Scientist: The target is a YokE-like PH domain-containing protein from Eubacteriales.

Target sequence: MANQEKYAQQMQDAGVCDARGAALCATVKELPDGSFGMVLLGVKGNDLLIYDTNMKSEPLKLMRTIPLKGVTDFSTTSLMGEILKGYTFRFTSDGFTYSFKNCRRQAFLDVLQQEINK

Starting minibinder: QILSAEEFLEIAYELYEEYKDPEVVEEIIVNLILYYLEEFGVSEEEQEEIAYNVIKAFKEKYQ

Predicted starting complex, target first:
Amino acid sequence: MANQEKYAQQMQDAGVCDARGAALCATVKELPDGSFGMVLLGVKGNDLLIYDTNMKSEPLKLMRTIPLKGVTDFSTTSLMGEILKGYTFRFTSDGFTYSFKNCRRQAFLDVLQQEINK
Amino acid sequence: QILSAEEFLEIAYELYEEYKDPEVVEEIIVNLILYYLEEFGVSEEEQEEIAYNVIKAFKEKYQ
Repeated sequence: MANQEKYAQQMQDAGVCDARGAALCATVKELPDGSFGMVLLGVKGNDLLIYDTNMKSEPLKLMRTIPLKGVTDFSTTSLMGEILKGYTFRFTSDGFTYSFKNCRRQAFLDVLQQEINK
Repeated sequence: QILSAEEFLEIAYELYEEYKDPEVVEEIIVNLILYYLEEFGVSEEEQEEIAYNVIKAFKEKYQ
């Protein structure tokens, strides 16, 4: 319990997210900045932040800030296969369709969908 | 070189020493395994089997 709260607080202190949280995912396809691989996503203010990350899930470089107000076509695919796989989800922003996989935090996706639908 | 289940498990132990939270470690190591094995063309079924075995061994040590 306390350790879980410490990690979440560390992500907020690092500027990755606010209280709505963050999630570790992987990109399905290359992002507009050329990034491909594991990423740390955070909801902060009216934005979705995309951070580069490493094997320890540390936030490294802020790669992109996506304003949630302009996001369209948000969809998620339910858990595919075993309980270990998590969710795949996608959305469109500024003409680019972002696609992520292996998101294991359903509460984060619920918050993200709620913010997008505002 | 493809990392073995034992090598992934060693990474999980190192993560545990840093975070001291088995649930956080499990989230990280599952994502790492699935991403890594997909990059090497390992089948979905094999990815799940390897991830399951690593997580099972990790949980048995840090219940």

Colleague: All structures and binding changes here are computed, with none confirmed by measurement.

Scientist: Might a binder with valine in place of Glu18, glutamate in place of Tyr19 and lysine in place of Leu32 bind more poorly?

Colleague: Yes, poorer binding is expected. Originally, Glu18 forms a salt bridge with target Lys56, Tyr19 touches target Tyr7 and hydrogen-bonds to the Lys56 backbone, and Leu32 meets target Met55. The variant has no reliable pose, but losing a charge pair and putting charge beside methionine could both hurt.

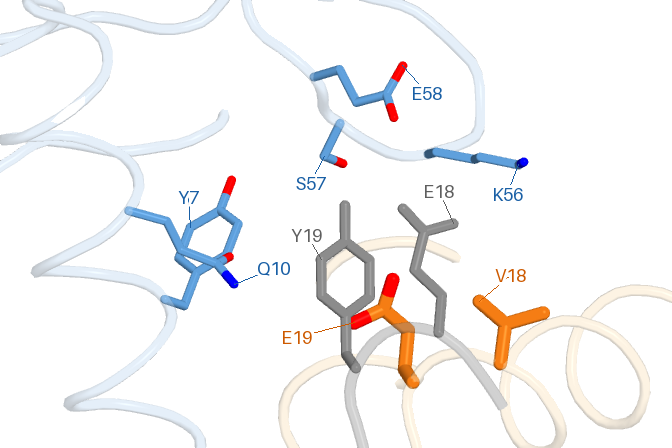
Glutamate replaces Tyr19 and valine replaces Glu18 (old gray, new orange) near target Tyr7 and Lys56 (blue). Dashes in these pictures mark polar contacts in a single prediction; the text goes by what most predictions agree on, which may be fewer bonds.

Scientist: Do tryptophan in place of Leu15, glutamine in place of Tyr19 and arginine in place of Tyr35 leave binding intact?

Colleague: No, they impair predicted binding. In the baseline, Leu15 rests against target Lys56, and Tyr35 covers target Gly37 and Met38. Arginine may suit that nonpolar patch poorly, though the new contacts are uncertain.

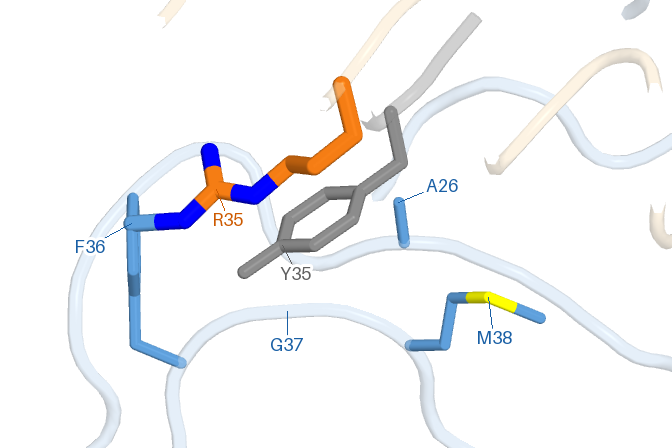
Arginine replaces Tyr35 near target Gly37 and Met38.

Scientist: Is a design with lysine in place of Tyr19, isoleucine in place of Val24 and isoleucine in place of Leu32 worth pursuing?

Colleague: Yes, it is predicted to bind far better and becomes the baseline. Lys19 keeps the hydrogen bond to the target's Lys56 backbone. Ile24 adds target Gln4 to its Tyr7 contact, and Ile32 reaches target Met38 as well as Met55. Elsewhere, binder Tyr35 and Tyr52 gain target Phe36 and Ile83, while binder Glu44 loses its salt bridge to target Lys85. Fuller packing plausibly helps, but no single mutation can take the credit.

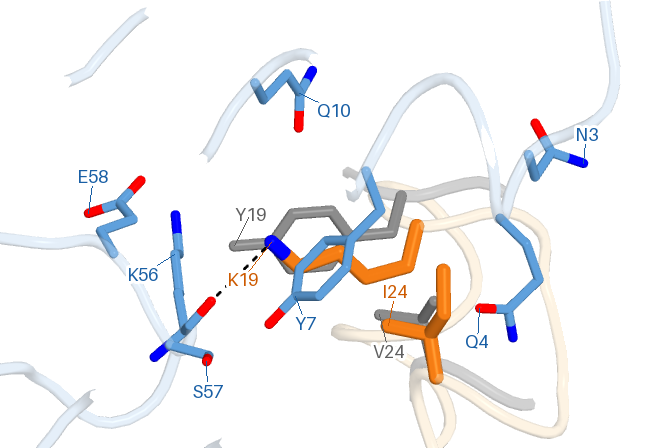
Lysine replaces Tyr19 and isoleucine replaces Val24 near target Gln4, Tyr7 and Lys56.

Scientist: Characterise the effect of phenylalanine in place of Ile11, glutamine in place of Asp21 and glycine in place of Ala51.

Colleague: Unfavourable: modelled binding suffers greatly. Phe11 makes fuller contact with target Met55, but Gln21 gives up aspartate's hydrogen bond to target Gln4 for one to the Tyr7 backbone. Position 51 only grazes target Leu84 either way, though glycine's flexibility may destabilise the binder's third helix.

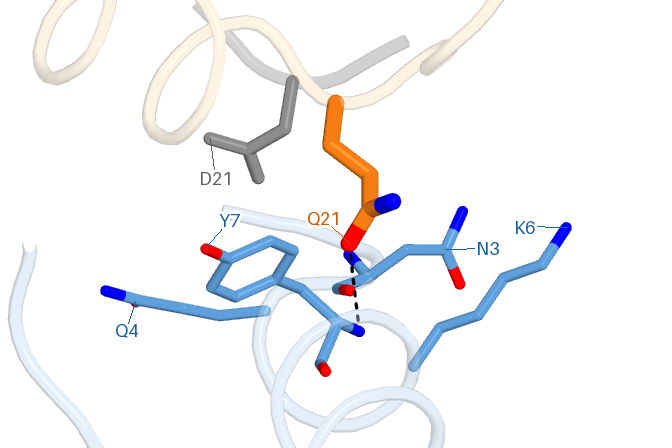
Glutamine replaces Asp21 near target Asn3, Gln4 and Tyr7.

Scientist: What happens to binding with glutamate in place of Asp21, tyrosine in place of Glu27 and aspartate in place of Glu48?

Colleague: It is predicted to fall sharply, with no dependable pose. Tyrosine cannot reproduce Glu27's salt bridge to target Arg105, and a longer side chain at 21 may misplace the bond to target Gln4. Glu48 only brushes the target in the baseline.

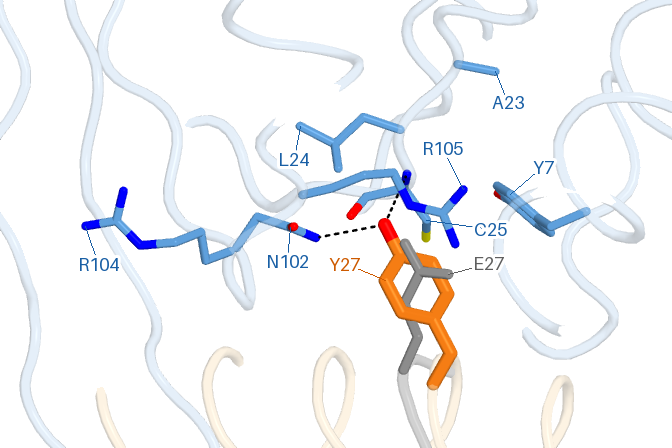
Tyrosine replaces Glu27 near target Leu24, Arg104 and Arg105.

Scientist: I need a binder at least as good as the baseline. Do glutamine in place of Ile28, glutamine in place of Glu46 and aspartate in place of Glu48 clear that bar?

Colleague: No, predicted binding falls far short. Ile28, on the second helix, nestles against target Leu24 and Ser57, whereas both glutamates make little contact. That makes added polarity at 28 the main suspect, though the variant's placement is unresolved.

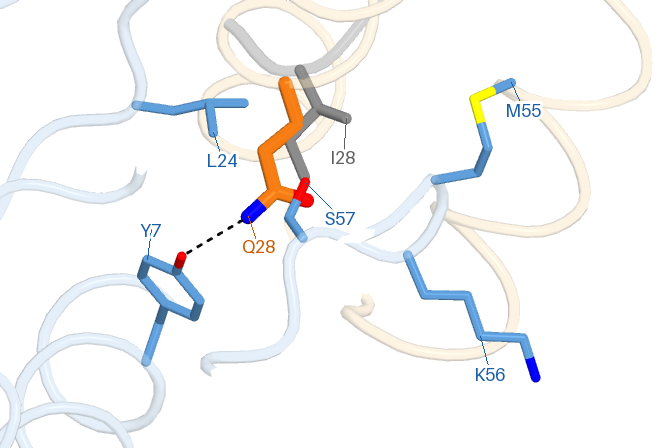
Glutamine replaces Ile28 near target Leu24 and Ser57.

Scientist: Might histidine in place of Ile24, histidine in place of Leu34 and methionine in place of Glu48 weaken binding?

Colleague: Yes, much poorer binding is expected. Binder Ile24 lies against target Gln4 and Tyr7, and Leu34 against target Asn102, while Glu48 is peripheral. Flat, polar histidines may fit badly where aliphatic side chains sit, but there is no trustworthy pose to check.

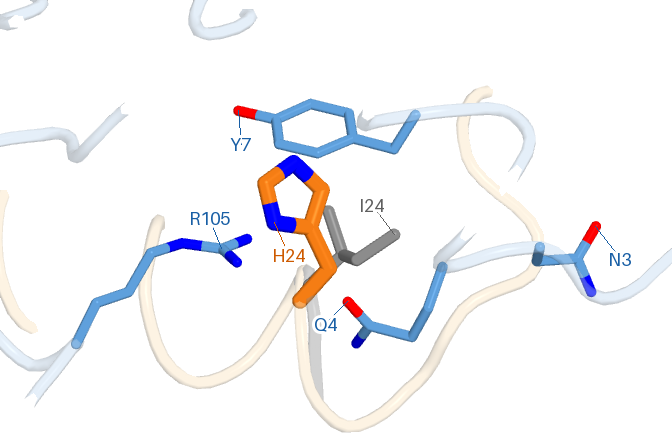
Histidine replaces Ile24 near target Gln4 and Tyr7, with the variant laid onto the baseline's pose.

Scientist: Does phenylalanine in place of Leu34 leave binding intact?

Colleague: Yes, and predicted binding improves, so this becomes the baseline. Both side chains contact target Asn102, and the broader ring may cover it better. The contacts alone don't explain the gain: binder Glu27 and Tyr35 actually lose packing with target Arg104 and Phe36.

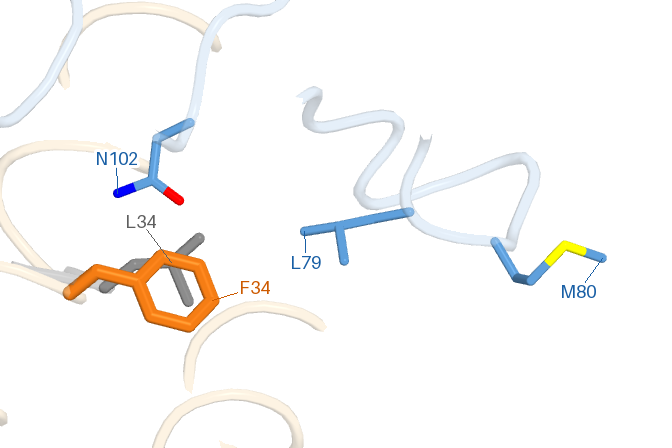
Phenylalanine replaces Leu34 near target Leu79, Met80 and Asn102.

Scientist: Is a design with aspartate in place of Glu18, arginine in place of Glu38 and leucine in place of Ile55 worth pursuing?

Colleague: No, it is predicted to bind far worse and has no clear pose. Glu18 and Glu38 pair with target Lys56 and Lys101, and Ile55 touches target Ile83. The shorter aspartate may not reach its partner, and arginine probably repels Lys101.

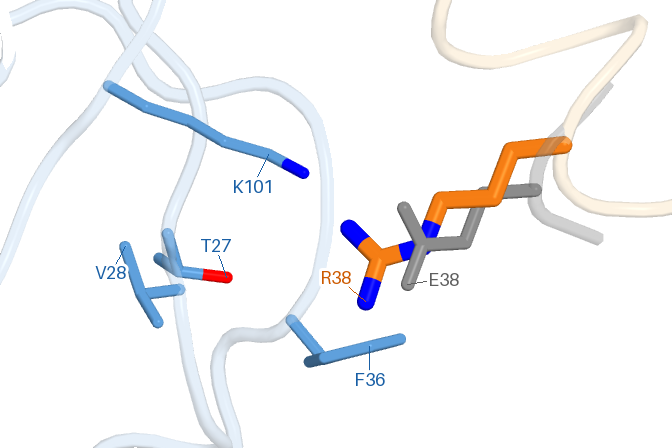
Arginine replaces Glu38 near target Phe36 and Lys101.

Scientist: How would you characterise glutamine in place of Ile28 on its own?

Colleague: Very unfavourable for predicted binding. This one mutation leaves the binder without a convincing placement. Isoleucine's contact with target Leu24 and Ser57 seems central, perhaps because it buries nonpolar surface, whereas an amide pays a price for shedding water.

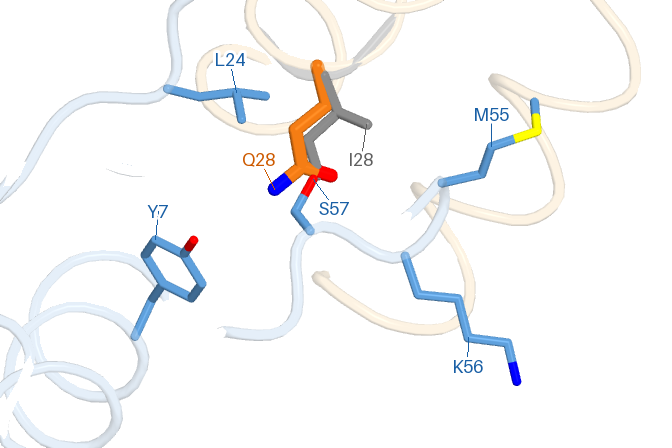
Glutamine replaces Ile28 beside target Tyr7, Leu24 and Ser57.

Scientist: What happens with tryptophan in place of Lys19, aspartate in place of Glu26 and tryptophan in place of Ile28?

Colleague: Computed binding drops steeply. Asp26 keeps the salt bridge to target Arg104, and Trp28 still meets target Leu24 and Ser57. However, Trp19 loses the backbone bond to target Lys56, and binder Leu15 and Glu18 lose that residue too. The bulky rings may push the first helix away.

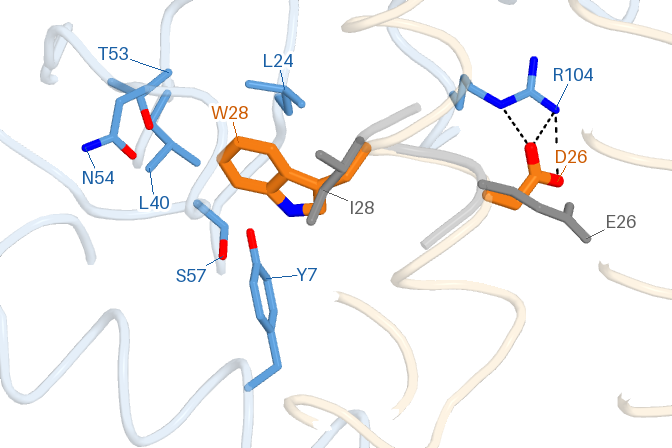
Tryptophan replaces Ile28 and aspartate replaces Glu26 near target Leu24, Ser57 and Arg104.

Scientist: Does a design with serine in place of Glu23, glutamine in place of Glu27 and methionine in place of Asn31 at least match the baseline?

Colleague: No, it is predicted to fall far short, and its pose is uncertain. Glu23 hardly reaches the target, but Glu27 pairs with target Arg105, and Asn31 hydrogen-bonds to the target backbone at Leu24 and Asn102. Glutamine lacks the charge and methionine the amide, so either loss could matter.

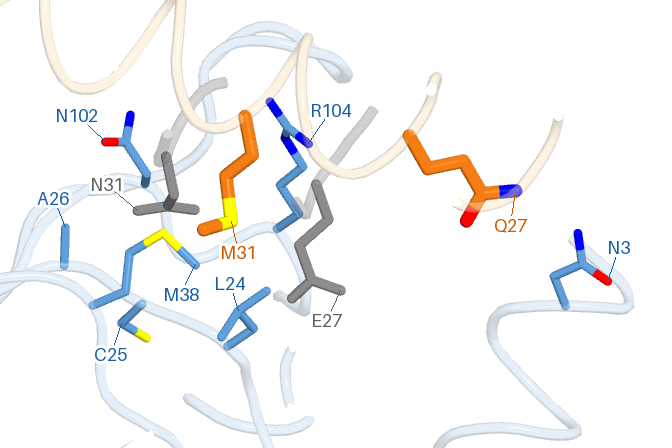
Methionine replaces Asn31 and glutamine replaces Glu27 near target Leu24 and Asn102.

Scientist: Might leucine in place of Asn31 give poorer binding?

Colleague: Yes, far poorer binding is expected. Leucine is similar in size and still contacts target Leu24, Cys25 and Met38, but both backbone hydrogen bonds disappear, as does binder Asp21's bond to target Gln4. Packing apparently cannot compensate for covering backbone polar groups without offering them a partner.

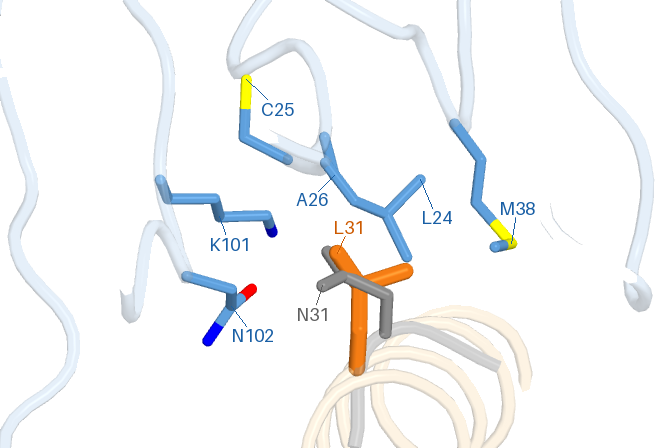
Leucine replaces Asn31 near target Leu24, Cys25, Met38 and Asn102.

Scientist: Is binding intact with leucine in place of Asp21, aspartate in place of Ile28 and tyrosine in place of Ile32?

Colleague: No, predicted binding is badly impaired. With no settled pose, the reasons are inferred: Leu21 cannot make aspartate's bond to target Gln4, Asp28 would bring charge against target Leu24, and Tyr32 may crowd target Met38 and Met55.

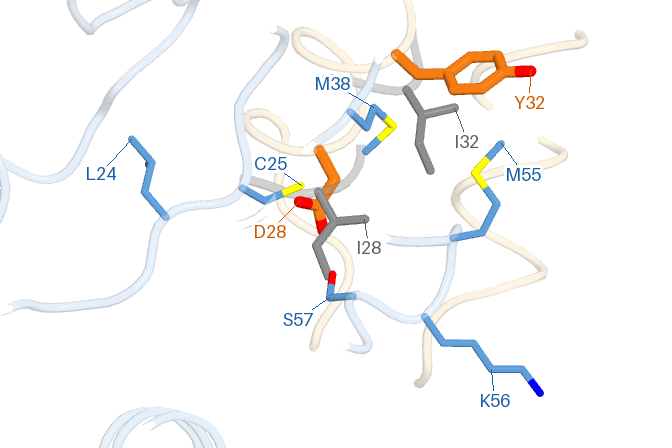
Aspartate replaces Ile28 and tyrosine replaces Ile32 near target Leu24, Met38 and Met55.

Scientist: Are isoleucine in place of Asp21, leucine in place of Phe34 and valine in place of Tyr35 worth pursuing?

Colleague: No, modelled binding is far worse, and the new contacts are unclear. Ile21 removes a polar partner for target Gln4, Leu34 undoes the earlier gain beside target Asn102, and Val35 is probably too small to cover target Gly37 and Met38.

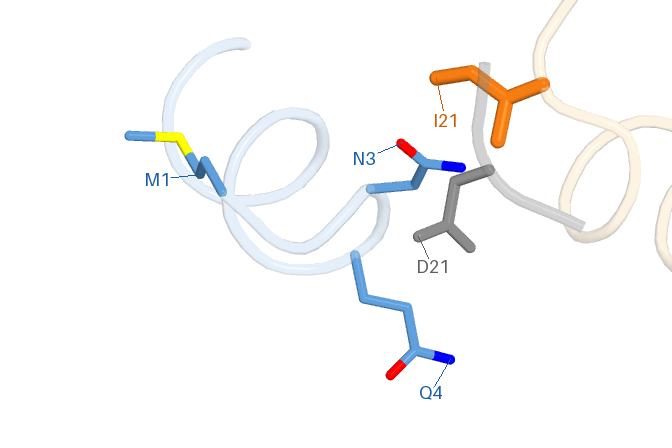
Isoleucine replaces Asp21 near target Asn3 and Gln4.

Scientist: Characterise the effect of tyrosine in place of Leu3, threonine in place of Val30 and lysine in place of Glu39.

Colleague: Favourable: predicted binding improves, and all three are kept. Val30 leans on target Arg104, whereas the similarly shaped threonine has a hydroxyl and hydrogen-bonds to target Asn102. Binder Asn31, Phe34 and Tyr35 also gain packing with target Asn102, Lys101 and Phe36, respectively. Binder positions 3 and 39 make no consistent contact before or after, so Thr30 is the likeliest contributor, though it isn't tested alone.

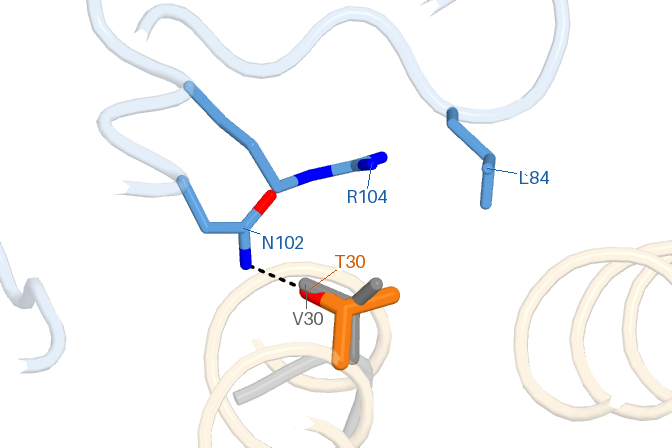
Threonine replaces Val30 near target Leu84, Asn102 and Arg104.

Scientist: Which design is best overall?

Colleague: That last one, which has a confidently modelled interface and is predicted to bind far better than the start. It carries Tyr3, Lys19, Ile24, Thr30, Ile32, Phe34 and Lys39.

Final sequence: QIYSAEEFLEIAYELYEEKKDPEIVEEIITNIIFYYLEKFGVSEEEQEEIAYNVIKAFKEKYQ

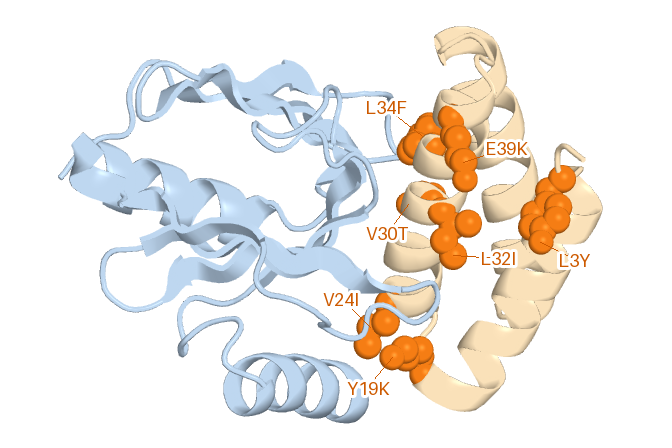
The final complex shows the target in pale blue and the binder in pale orange, with side chains changed from the start as orange spheres.

Scientist: So what does this target want from a binder?

Colleague: The predictions favour a second helix that combines snug packing with well-placed polar groups. Single mutations give the firmest evidence: nonpolar Ile28 against target Leu24 and Ser57, Asn31's amide against the target backbone, and aromatic Phe34 beside target Asn102. Grouped mutations suggest Ile24 against target Gln4 and Tyr7, Ile32 against target Met38 and Met55, Tyr35 over target Gly37, and Thr30's hydroxyl at target Asn102.

Around that core, the favoured designs pair binder Glu18, Glu26, Glu27 and Glu38 with target Lys56, Arg104, Arg105 and Lys101, respectively. They also keep hydrogen bonds from Lys19 to the target's Lys56 backbone and from Asp21 to target Gln4.

The predictions argue against a polar side chain at binder position 28 or a nonpolar one at 31. More tentatively, they discourage replacing Asp21, removing or reversing those paired charges, shrinking Tyr35, or introducing bulky rings at 19, 28 and 32.